The binder covers a patch of the protein MEMO1 that is built largely from loops and adjoining helices, where aromatic and aliphatic side chains lie among charged and polar groups. It is a 116-residue nanobody (VHH), with three binding loops called CDR1, CDR2 and CDR3. All structures and binding effects described here are computed, and none is measured.

Target sequence: MQRFSKFLLLPCSYPIKIVPILVGGLSSENEAMYGKLLAKYMDDPRNFFSVSSDFCHWGFRFNYMHYDKIHGPVHKSIEALDRMGMDIIQTGDPDSFKCYLDQFGNTICGRHPISVFLHMLRTCSTNISIGFVRYEQSSQCKTTKDSSVSYASAVAKVDGGKMRHVAS

Starting nanobody sequence: QVQLVESGGGLVRTGGSLRLSCAASGSFIRGRFRKWYRQAPGLQREWIATIGFEDLNEYASSVEGRFTGSRENEETVYLYLNNLEPEDTAVYYCEVFSNYYDRTYWGQGTQVTVSS

Predicted complex (target, then binder):
């Protein structure tokens, strides 16, 4: 089964091309390899990247019901799990993301394209930041009879402030 | 790579009990439910139990009340087979779906034979 994510350049006042990248199922080794091969496109300052993905698919029908009771209701636990993944993705570290997926098994549909993207960041020479801009759940799960799908979107762009941090 | 190994099968008399074990190894299977199936000679493989976490289990009607699942940890689950009948004679299989690989993995099965 293939998983898809989009990388989309947002509109601006100059000519823009959209390059749809179709990412199928990949081994961890292939994620790193494609990340290295694609990294040069990250070094072009004219590129923006927009990433959307389904996050946790929660419920008995999805065979996945992670629940850490410290967060109170189920939907809060789902959100905490998803935000942990989002925080890790924002660090830019593909190894931490792989460990998170191994440790928690979160049912993130865009896991392979996200991993490829993180490997691109590792290889490219440009300082690029990732920011999640949206998170929501299809419903608020409260009991084991409920189910939900989480959604999140991120934007990645070139950081302009790296030189100032070094000079401090 | 994911591997599953079932054990605990054997020959028992009608009314007897067995404990089946399923040990999983490999990456990207944590948090996933474990499933038990069985296949009697000449029949299709049939689902009999789903073993979740925290007593979140589901059973096929044919075994409900007689079979009970439990989980030791992320790797190992059990299926307790009680009040066995000759119709329970089958090869019992353990199954897990890896979300990361989008792939179902099966063990090689363990034979349960119930004599009258």
């Amino acid at each position: 089964m293939q998983r898809f994510s989009k990388f989309l350049l947002l509109p601006c006042s100059y000519p823009i091309k959209i390059v749809p990248i179709l990412v199928g199922g990949l081994s961890s080794e292939n994620e790193a390899m494609y990340g290295k091969l694609l990294a040069k496109y990250m070094d072009d300052p004219r590129n923006f990247f927009s990433v959307s993905s389904d996050f946790c698919h929660w419920g008995f029908r999805f065979n996945y019901m992670h629940y850490d009771k410290i967060h109170g209701p189920v939907h809060k636990s789902i959100e905490a799990l998803d935000r942990m993944g989002m925080d890790i993705i924002q660090t830019g570290d593909p190894d931490s993301f792989k460990c998170y997926l191994d440790q928690f098994g979160n049912t993130i549909c865009g896991r392979h394209p996200i991993s490829v993207f993180l490997h691109m960041l590792r290889t490219c020479s440009t300082n690029i930041s990732i920011g999640f801009v949206r998170y929501e759940q299809s419903s608020q799960c409260k009991t084991t009879k409920d189910s939900s799908v989480s959604y999140a979107s991120a934007v990645a762009k070139v950081d302009g402030g790296k030189m100032r941090h070094v000079a401090s | 790579q994911v591997q599953l190994v079932e054990s605990g099968g054997g020959l028992v008399r009608t009314g007897g009990s067995l404990r089946l074990s399923c040990a999983a190894s490999g990456s990207f299977i944590r948090g996933r439910f474990r499933k038990w199936y069985r296949q009697a000679p000449g029949l299709q493989r049939e689902w009999i139990a789903t073993i979740g976490f925290e007593d979140l289990n589901e059973y096929a009607s044919s075994v409900e009340g007689r079979f009970t699942g439990s989980r030791e940890n992320e790797e190992t689950v059990y299926l307790y087979l009680n009040n066995l009948e000759p119709e329970d004679t089958a090869v019992y299989y353990c199954e897990v779906f890896s979300n990361y690989y989008d792939r179902t993995y099966w063990g090689q099965g363990t034979q349960v034979t119930v004599s009258s």

Residues are numbered sequentially along each chain, without an antibody numbering scheme. Every mutation is in the nanobody. Each candidate is made from, and compared with, the baseline, meaning the best design up to that point.

## Candidate 1: Asp102Tyr

Asp102Tyr is predicted to be a loss for binding. In CDR3, the aspartate lies against target Met1, whereas the tyrosine only grazes target Arg111. Binder Arg32 also loses its contact with target Asn63. A small acidic group may suit this spot near an arginine better than a bulky neutral ring, although the aspartate forms no salt bridge.

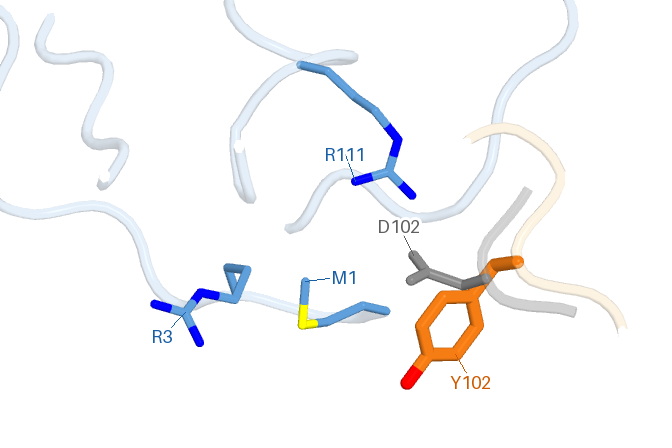
Asp102Tyr near target Met1, Arg3 and Arg111, with the old side chain in gray, the new one in orange and target residues in blue. These views use one predicted model apiece and draw its polar contacts as dashes; a bond that most other predictions lack is treated as absent in the text.

## Candidate 2: Tyr100Phe

The Tyr100Phe variant shows poorer predicted binding. This CDR3 tyrosine packs against target Leu101, Arg111 and His112 and hydrogen-bonds to target Glu31. Phenylalanine preserves the packing but, lacking the hydroxyl, gives up the Glu31 bond. Of two main-chain hydrogen bonds, to target Arg111 and His112, only the first survives. The hydroxyl probably helps to seat the ring in this pose.

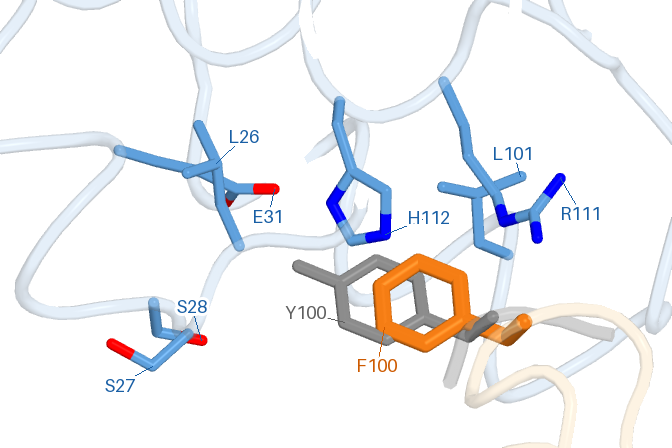
Tyr100Phe with target Glu31, Leu101, Arg111 and His112.

## Candidate 3: Tyr100Leu

The Tyr100Leu variant is expected to bind far less strongly than the baseline. The complex cannot be modelled with confidence, so no new contacts can be described. Leucine removes both the hydroxyl and the flat ring, and its larger penalty relative to phenylalanine suggests that the ring matters here as well.

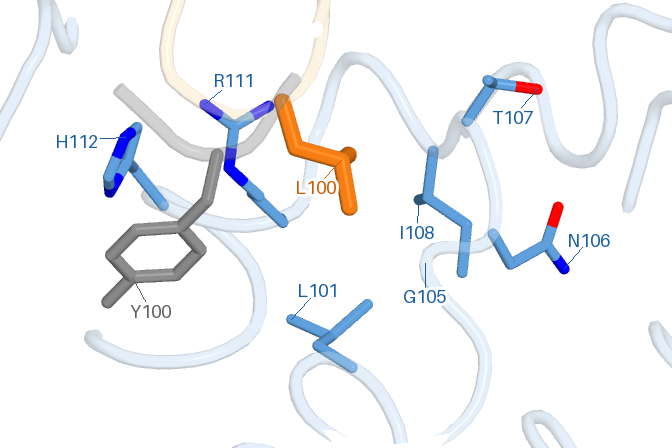
Tyr100Leu with target Leu101, Arg111 and His112.

## Candidate 4: Phe28Leu

Phe28Leu is a large predicted loss for binding. The CDR1 phenylalanine rests on target Lys98, Leu101 and Asp102, and its main chain hydrogen-bonds to that aspartate. The leucine variant has no reliable placement on the target. Hydrophobicity alone appears insufficient, perhaps because a shorter, branched side chain cannot cover the same surface.

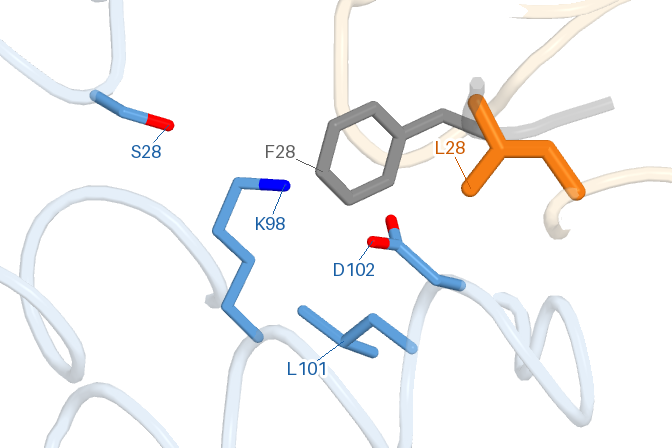
Phe28Leu with target Lys98, Leu101 and Asp102.

## Candidate 5: Leu56Phe

The Leu56Phe variant shows weaker binding in the model. In CDR2, the leucine contacts target Met65 and Thr144. Phenylalanine keeps both and also reaches target Phe60, so the contacts do not explain the decline. An added hydrophobic contact need not be an improvement.

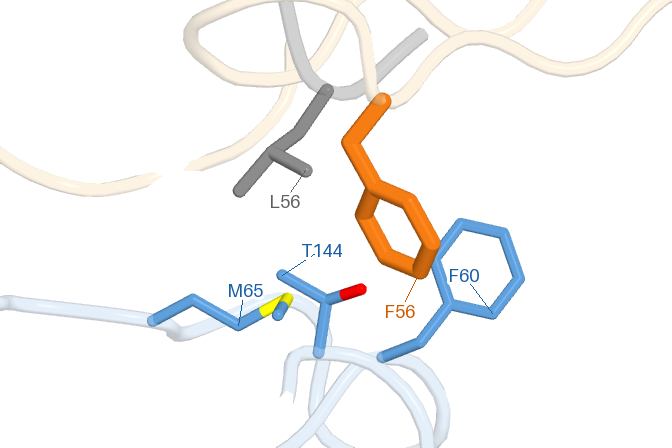
Leu56Phe with target Phe60, Met65 and Thr144.

## Candidate 6: Asp102Gln

With Asp102Gln, the nanobody is predicted to bind much less strongly than the baseline. The aspartate touches target Met1, while the glutamine variant yields no dependable pose. Glutamine and tyrosine both remove a negative charge and lengthen the side chain, and either change could be responsible. Why glutamine fares worse than tyrosine is unclear.

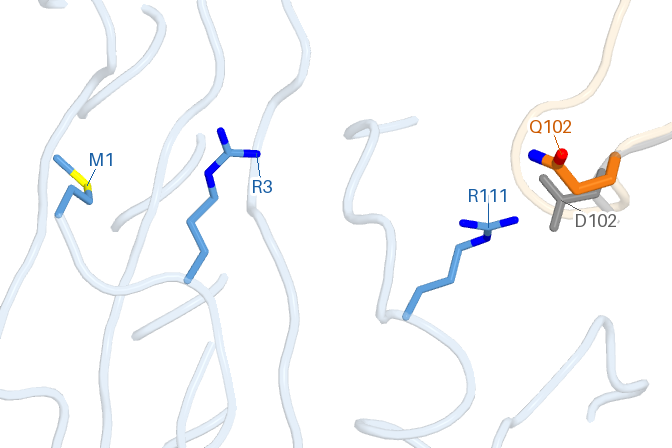
Asp102Gln near target Met1, Arg3 and Arg111.

## Candidate 7: Asn99Asp

Asn99Asp is a predicted gain for binding. The CDR3 asparagine hydrogen-bonds to the backbone of target Asn106 and touches target Thr107. Aspartate gives up both contacts and lies against target Arg111, keeping the existing main-chain hydrogen bond to that residue. Meanwhile, binder Arg32 leaves target Phe62 and Asn63 and bonds to the backbone of target Gly105.

A negative charge beside an arginine is a plausible advantage, though no salt bridge appears and the movement of Arg32 may contribute. Asn99Asp enters the baseline.

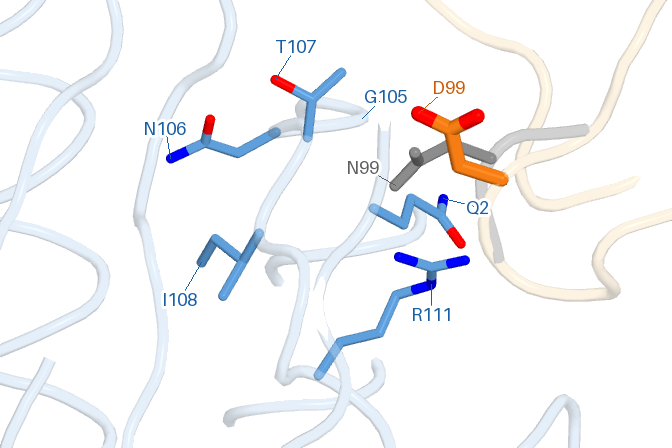
Asn99Asp with target Asn106, Thr107 and Arg111.

## Candidate 8: Arg30Ala/Tyr100Leu

The Arg30Ala/Tyr100Leu variant shows far poorer predicted binding. In CDR1, Arg30 packs against target Gln103 and hydrogen-bonds to its backbone, whereas alanine touches target Phe104 instead. Tyr100, which in this baseline hydrogen-bonds to target Ser28 and Glu31 and contacts target Leu101 and His112, gives way to a leucine that engages only target Arg111.

The nanobody shifts, gaining contacts with target Tyr64, Met65 and Tyr67 while binder Phe28 and Phe33 lose main-chain hydrogen bonds. Tyr100Leu is already very unfavorable alone in the starting design, so the effect of Arg30Ala cannot be separated.

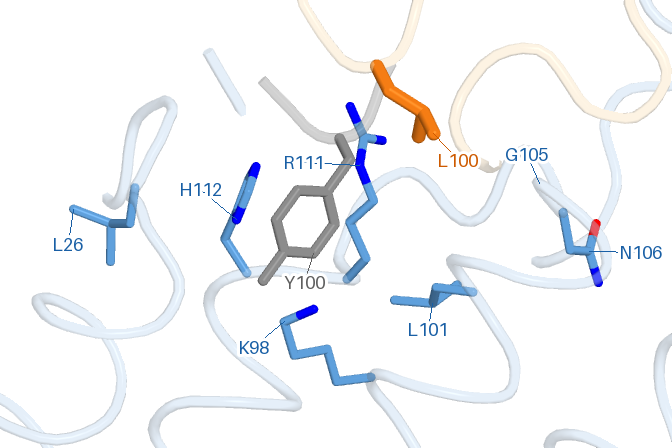
The Tyr100Leu mutation of Arg30Ala/Tyr100Leu, with target Leu101, Arg111 and His112.

## Candidate 9: Phe28Tyr

The Phe28Tyr variant is computed to bind much more weakly than the baseline. Tyrosine forms side-chain hydrogen bonds to target Lys98 and Asp102, but the packing on Lys98 and the main-chain bond to Asp102 disappear. Binder Phe33 loses its backbone bond to target Asn63, and binder Tyr100 parts from target Ser28 and Leu101, although binder Arg32 gains contacts. Accommodating the hydroxyl may disturb the neighboring loops at a cost that the new bonds do not repay.

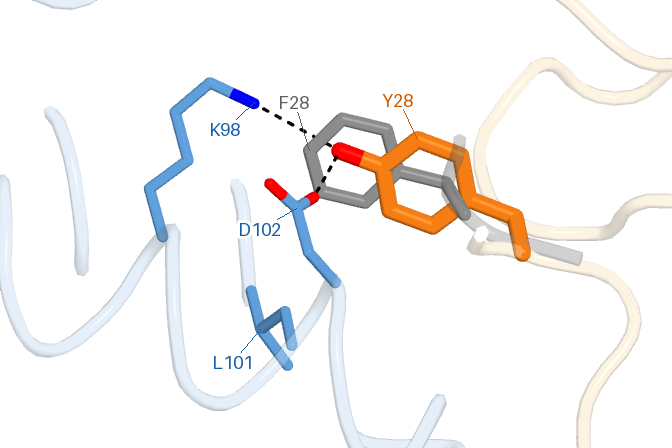
Phe28Tyr with target Lys98, Leu101 and Asp102.

## Candidate 10: Glu54Lys

Glu54Lys is a loss for modelled binding. The CDR2 glutamate forms a salt bridge with target Lys69, and the mutation places a second positive charge beside that lysine. Exchanging attraction for repulsion is the likely cause.

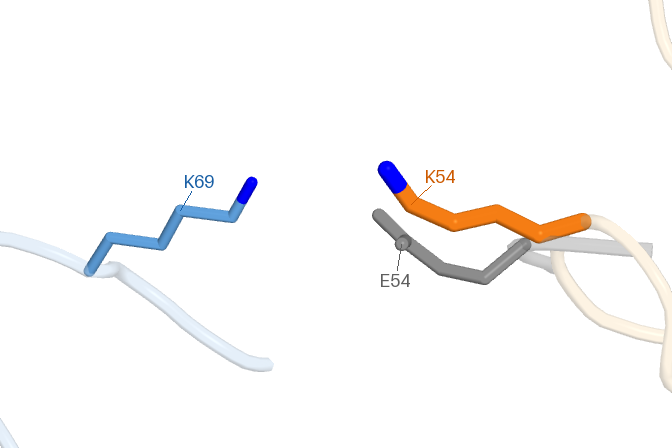
Glu54Lys with target Lys69.

## Candidate 11: Phe33Pro

The Phe33Pro variant shows better predicted binding. Proline retains the CDR1 phenylalanine's contacts with target Phe60, Asn63 and Met65, but not its backbone hydrogen bond to Asn63. The pose shifts: binder Gly31 makes a backbone-to-backbone bond with target Met65, binder Arg32 packs against target Tyr64, and binder Phe53 meets Met65. Binder Phe28 loses its hold on target Lys98, Leu101 and Asp102.

Proline is compact and restricts the main chain, which may settle CDR1 closer to target Tyr64 and Met65. Phe33Pro joins Asn99Asp in the baseline.

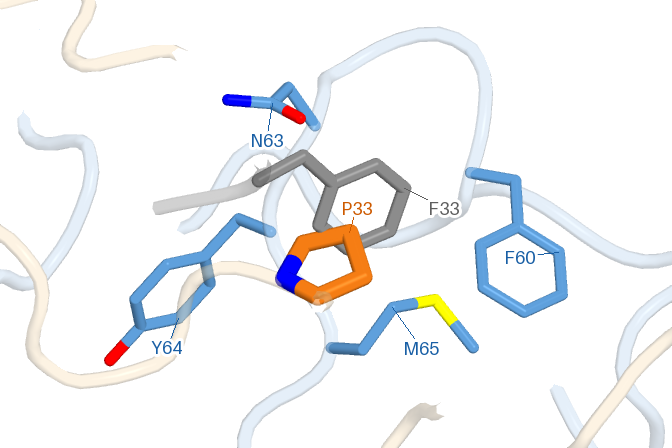
Phe33Pro with target Phe60, Asn63, Tyr64 and Met65.

## Candidate 12: Asn57Ala

The Asn57Ala variant is expected to bind less strongly than the baseline. Both side chains at this CDR2 position merely brush target Thr144. Elsewhere, the salt bridge from binder Asp55 to target Lys69 is lost, as is the main-chain bond from binder Phe97 to target Asn63. Binder Arg30 gains contact with target Phe104, and binder Lys35 bonds to Asn63. The effect seems indirect, possibly through the shape of CDR2.

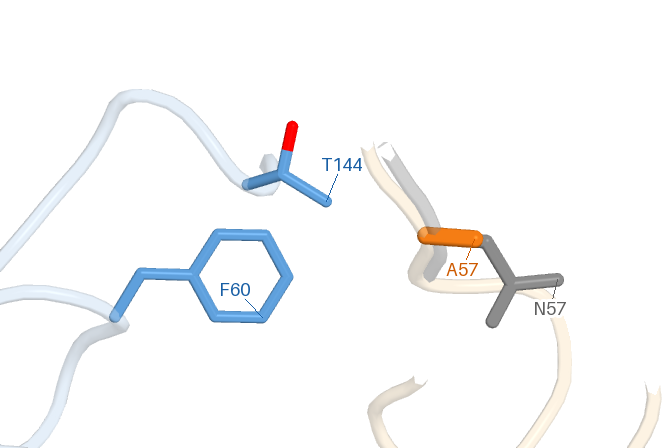
Asn57Ala with target Phe60 and Thr144.

## Candidate 13: Phe28His/Arg30His

Phe28His/Arg30His is a computed gain for binding. In the shifted pose, binder position 28 makes only glancing contact with target Asp102, whether it holds phenylalanine or histidine. Arg30 in this baseline simply packs against target Gln103, and His30 adds a hydrogen bond to that residue's backbone. The salt bridge from binder Asp55 to target Lys69 is lost.

The new hydrogen bond is a possible source of the gain, but neither histidine is tested alone, so the credit belongs to the pair. Both are carried forward.

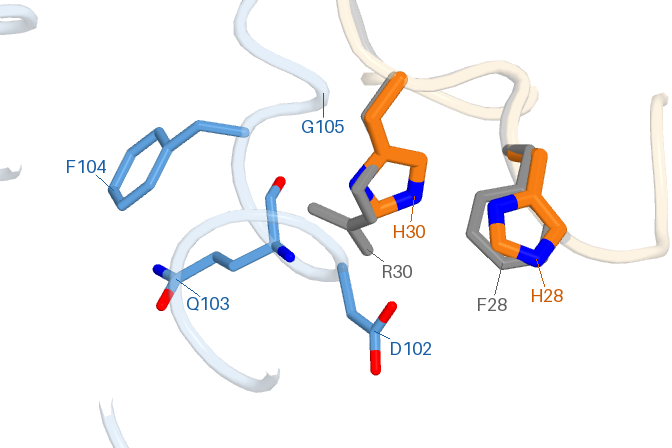
Phe28His/Arg30His with target Asp102, Gln103 and Phe104.

## Candidate 14: Gly31Leu

The Gly31Leu variant shows much poorer predicted binding. The CDR1 glycine pairs its backbone with that of target Met65, whereas leucine loses this bond and packs against target Phe104. Binder His30 detaches from target Gln103, and binder Arg32 trades its bond to target Gly105 for bonds to the backbone of target Phe62 and Asn63. The Asp55 salt bridge returns, without compensating. Glycine's small size and conformational freedom probably let the loop lie close to the target.

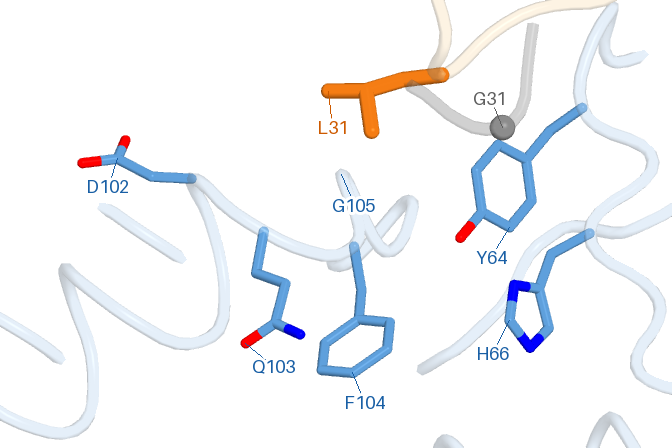
Gly31Leu with target Tyr64, Gln103, Phe104 and Gly105.

## Candidate 15: Tyr100Phe

On this baseline, the Tyr100Phe variant is predicted to bind about as strongly as its parent. Tyr100 no longer has a persistent contact with the target, and phenylalanine only skims target Gln2. The mutation that is unfavorable in candidate 2 is probably tolerated now because the hydroxyl has no partner to lose. The baseline keeps tyrosine.

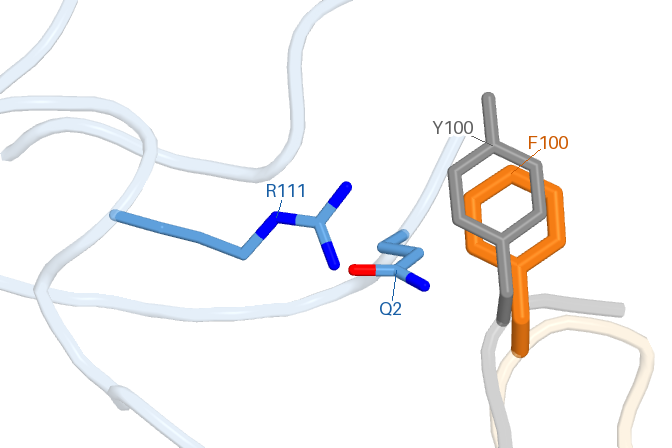
Tyr100Phe near target Gln2 and Arg111.

## The resulting design

The best design overall is candidate 13, which carries Phe28His/Arg30His/Phe33Pro/Asn99Asp. Its predicted binding is far better than that of the starting nanobody, and its interface is modelled with confidence.

Final nanobody sequence: QVQLVESGGGLVRTGGSLRLSCAASGSHIHGRPRKWYRQAPGLQREWIATIGFEDLNEYASSVEGRFTGSRENEETVYLYLNNLEPEDTAVYYCEVFSDYYDRTYWGQGTQVTVSS

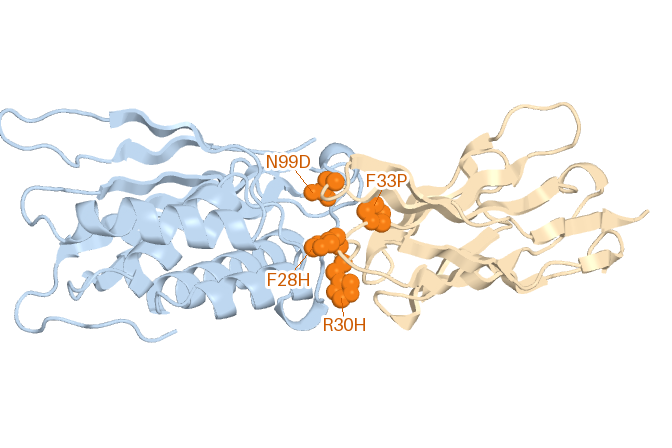
The final complex, with MEMO1 in pale blue, the nanobody in pale orange and the side chains that differ from the start as orange spheres.

## What the predictions favor on MEMO1

The predictions favor a CDR1 that fits closely against the target backbone. Binder His30 bonds to the main chain of target Gln103, Gly31 to that of Met65, and Arg32 to that of Gly105 while resting on Tyr64. Pro33 covers target Phe60, Asn63 and Met65. This suggests hydrogen-bonding side chains at positions 30 and 32, glycine at 31 and a compact, rigid residue at 33.

CDR2 and its flanks supply hydrophobic cover with a polar rim. Binder Phe53 lies along target Met65, His66 and Tyr67, and Leu56, preferred to phenylalanine, contacts target Trp58, Met65, Tyr67 and Thr144. Binder Thr50 and Glu58 meet target Phe60, with Glu58 also bonding to Thr144. Binder Glu54 bonds to the backbone of target Lys69, despite lying near the like-charged Asp68.

In CDR3, binder Phe97 contacts target Asn63 through packing and a main-chain bond. Aspartate is favored at binder positions 99 and 102, though both are tested only in the earlier pose and neither is a main contact in the final one.

The predictions argue against bulk at binder position 31, a positive charge at 54 and trimming Asn57 to alanine. In the earlier pose they also disfavor replacing Phe28 with leucine or tyrosine, and Tyr100 with leucine or phenylalanine. Those two positions have little contact with the target in the final pose, so preferences learned in one pose need rechecking when the binder moves.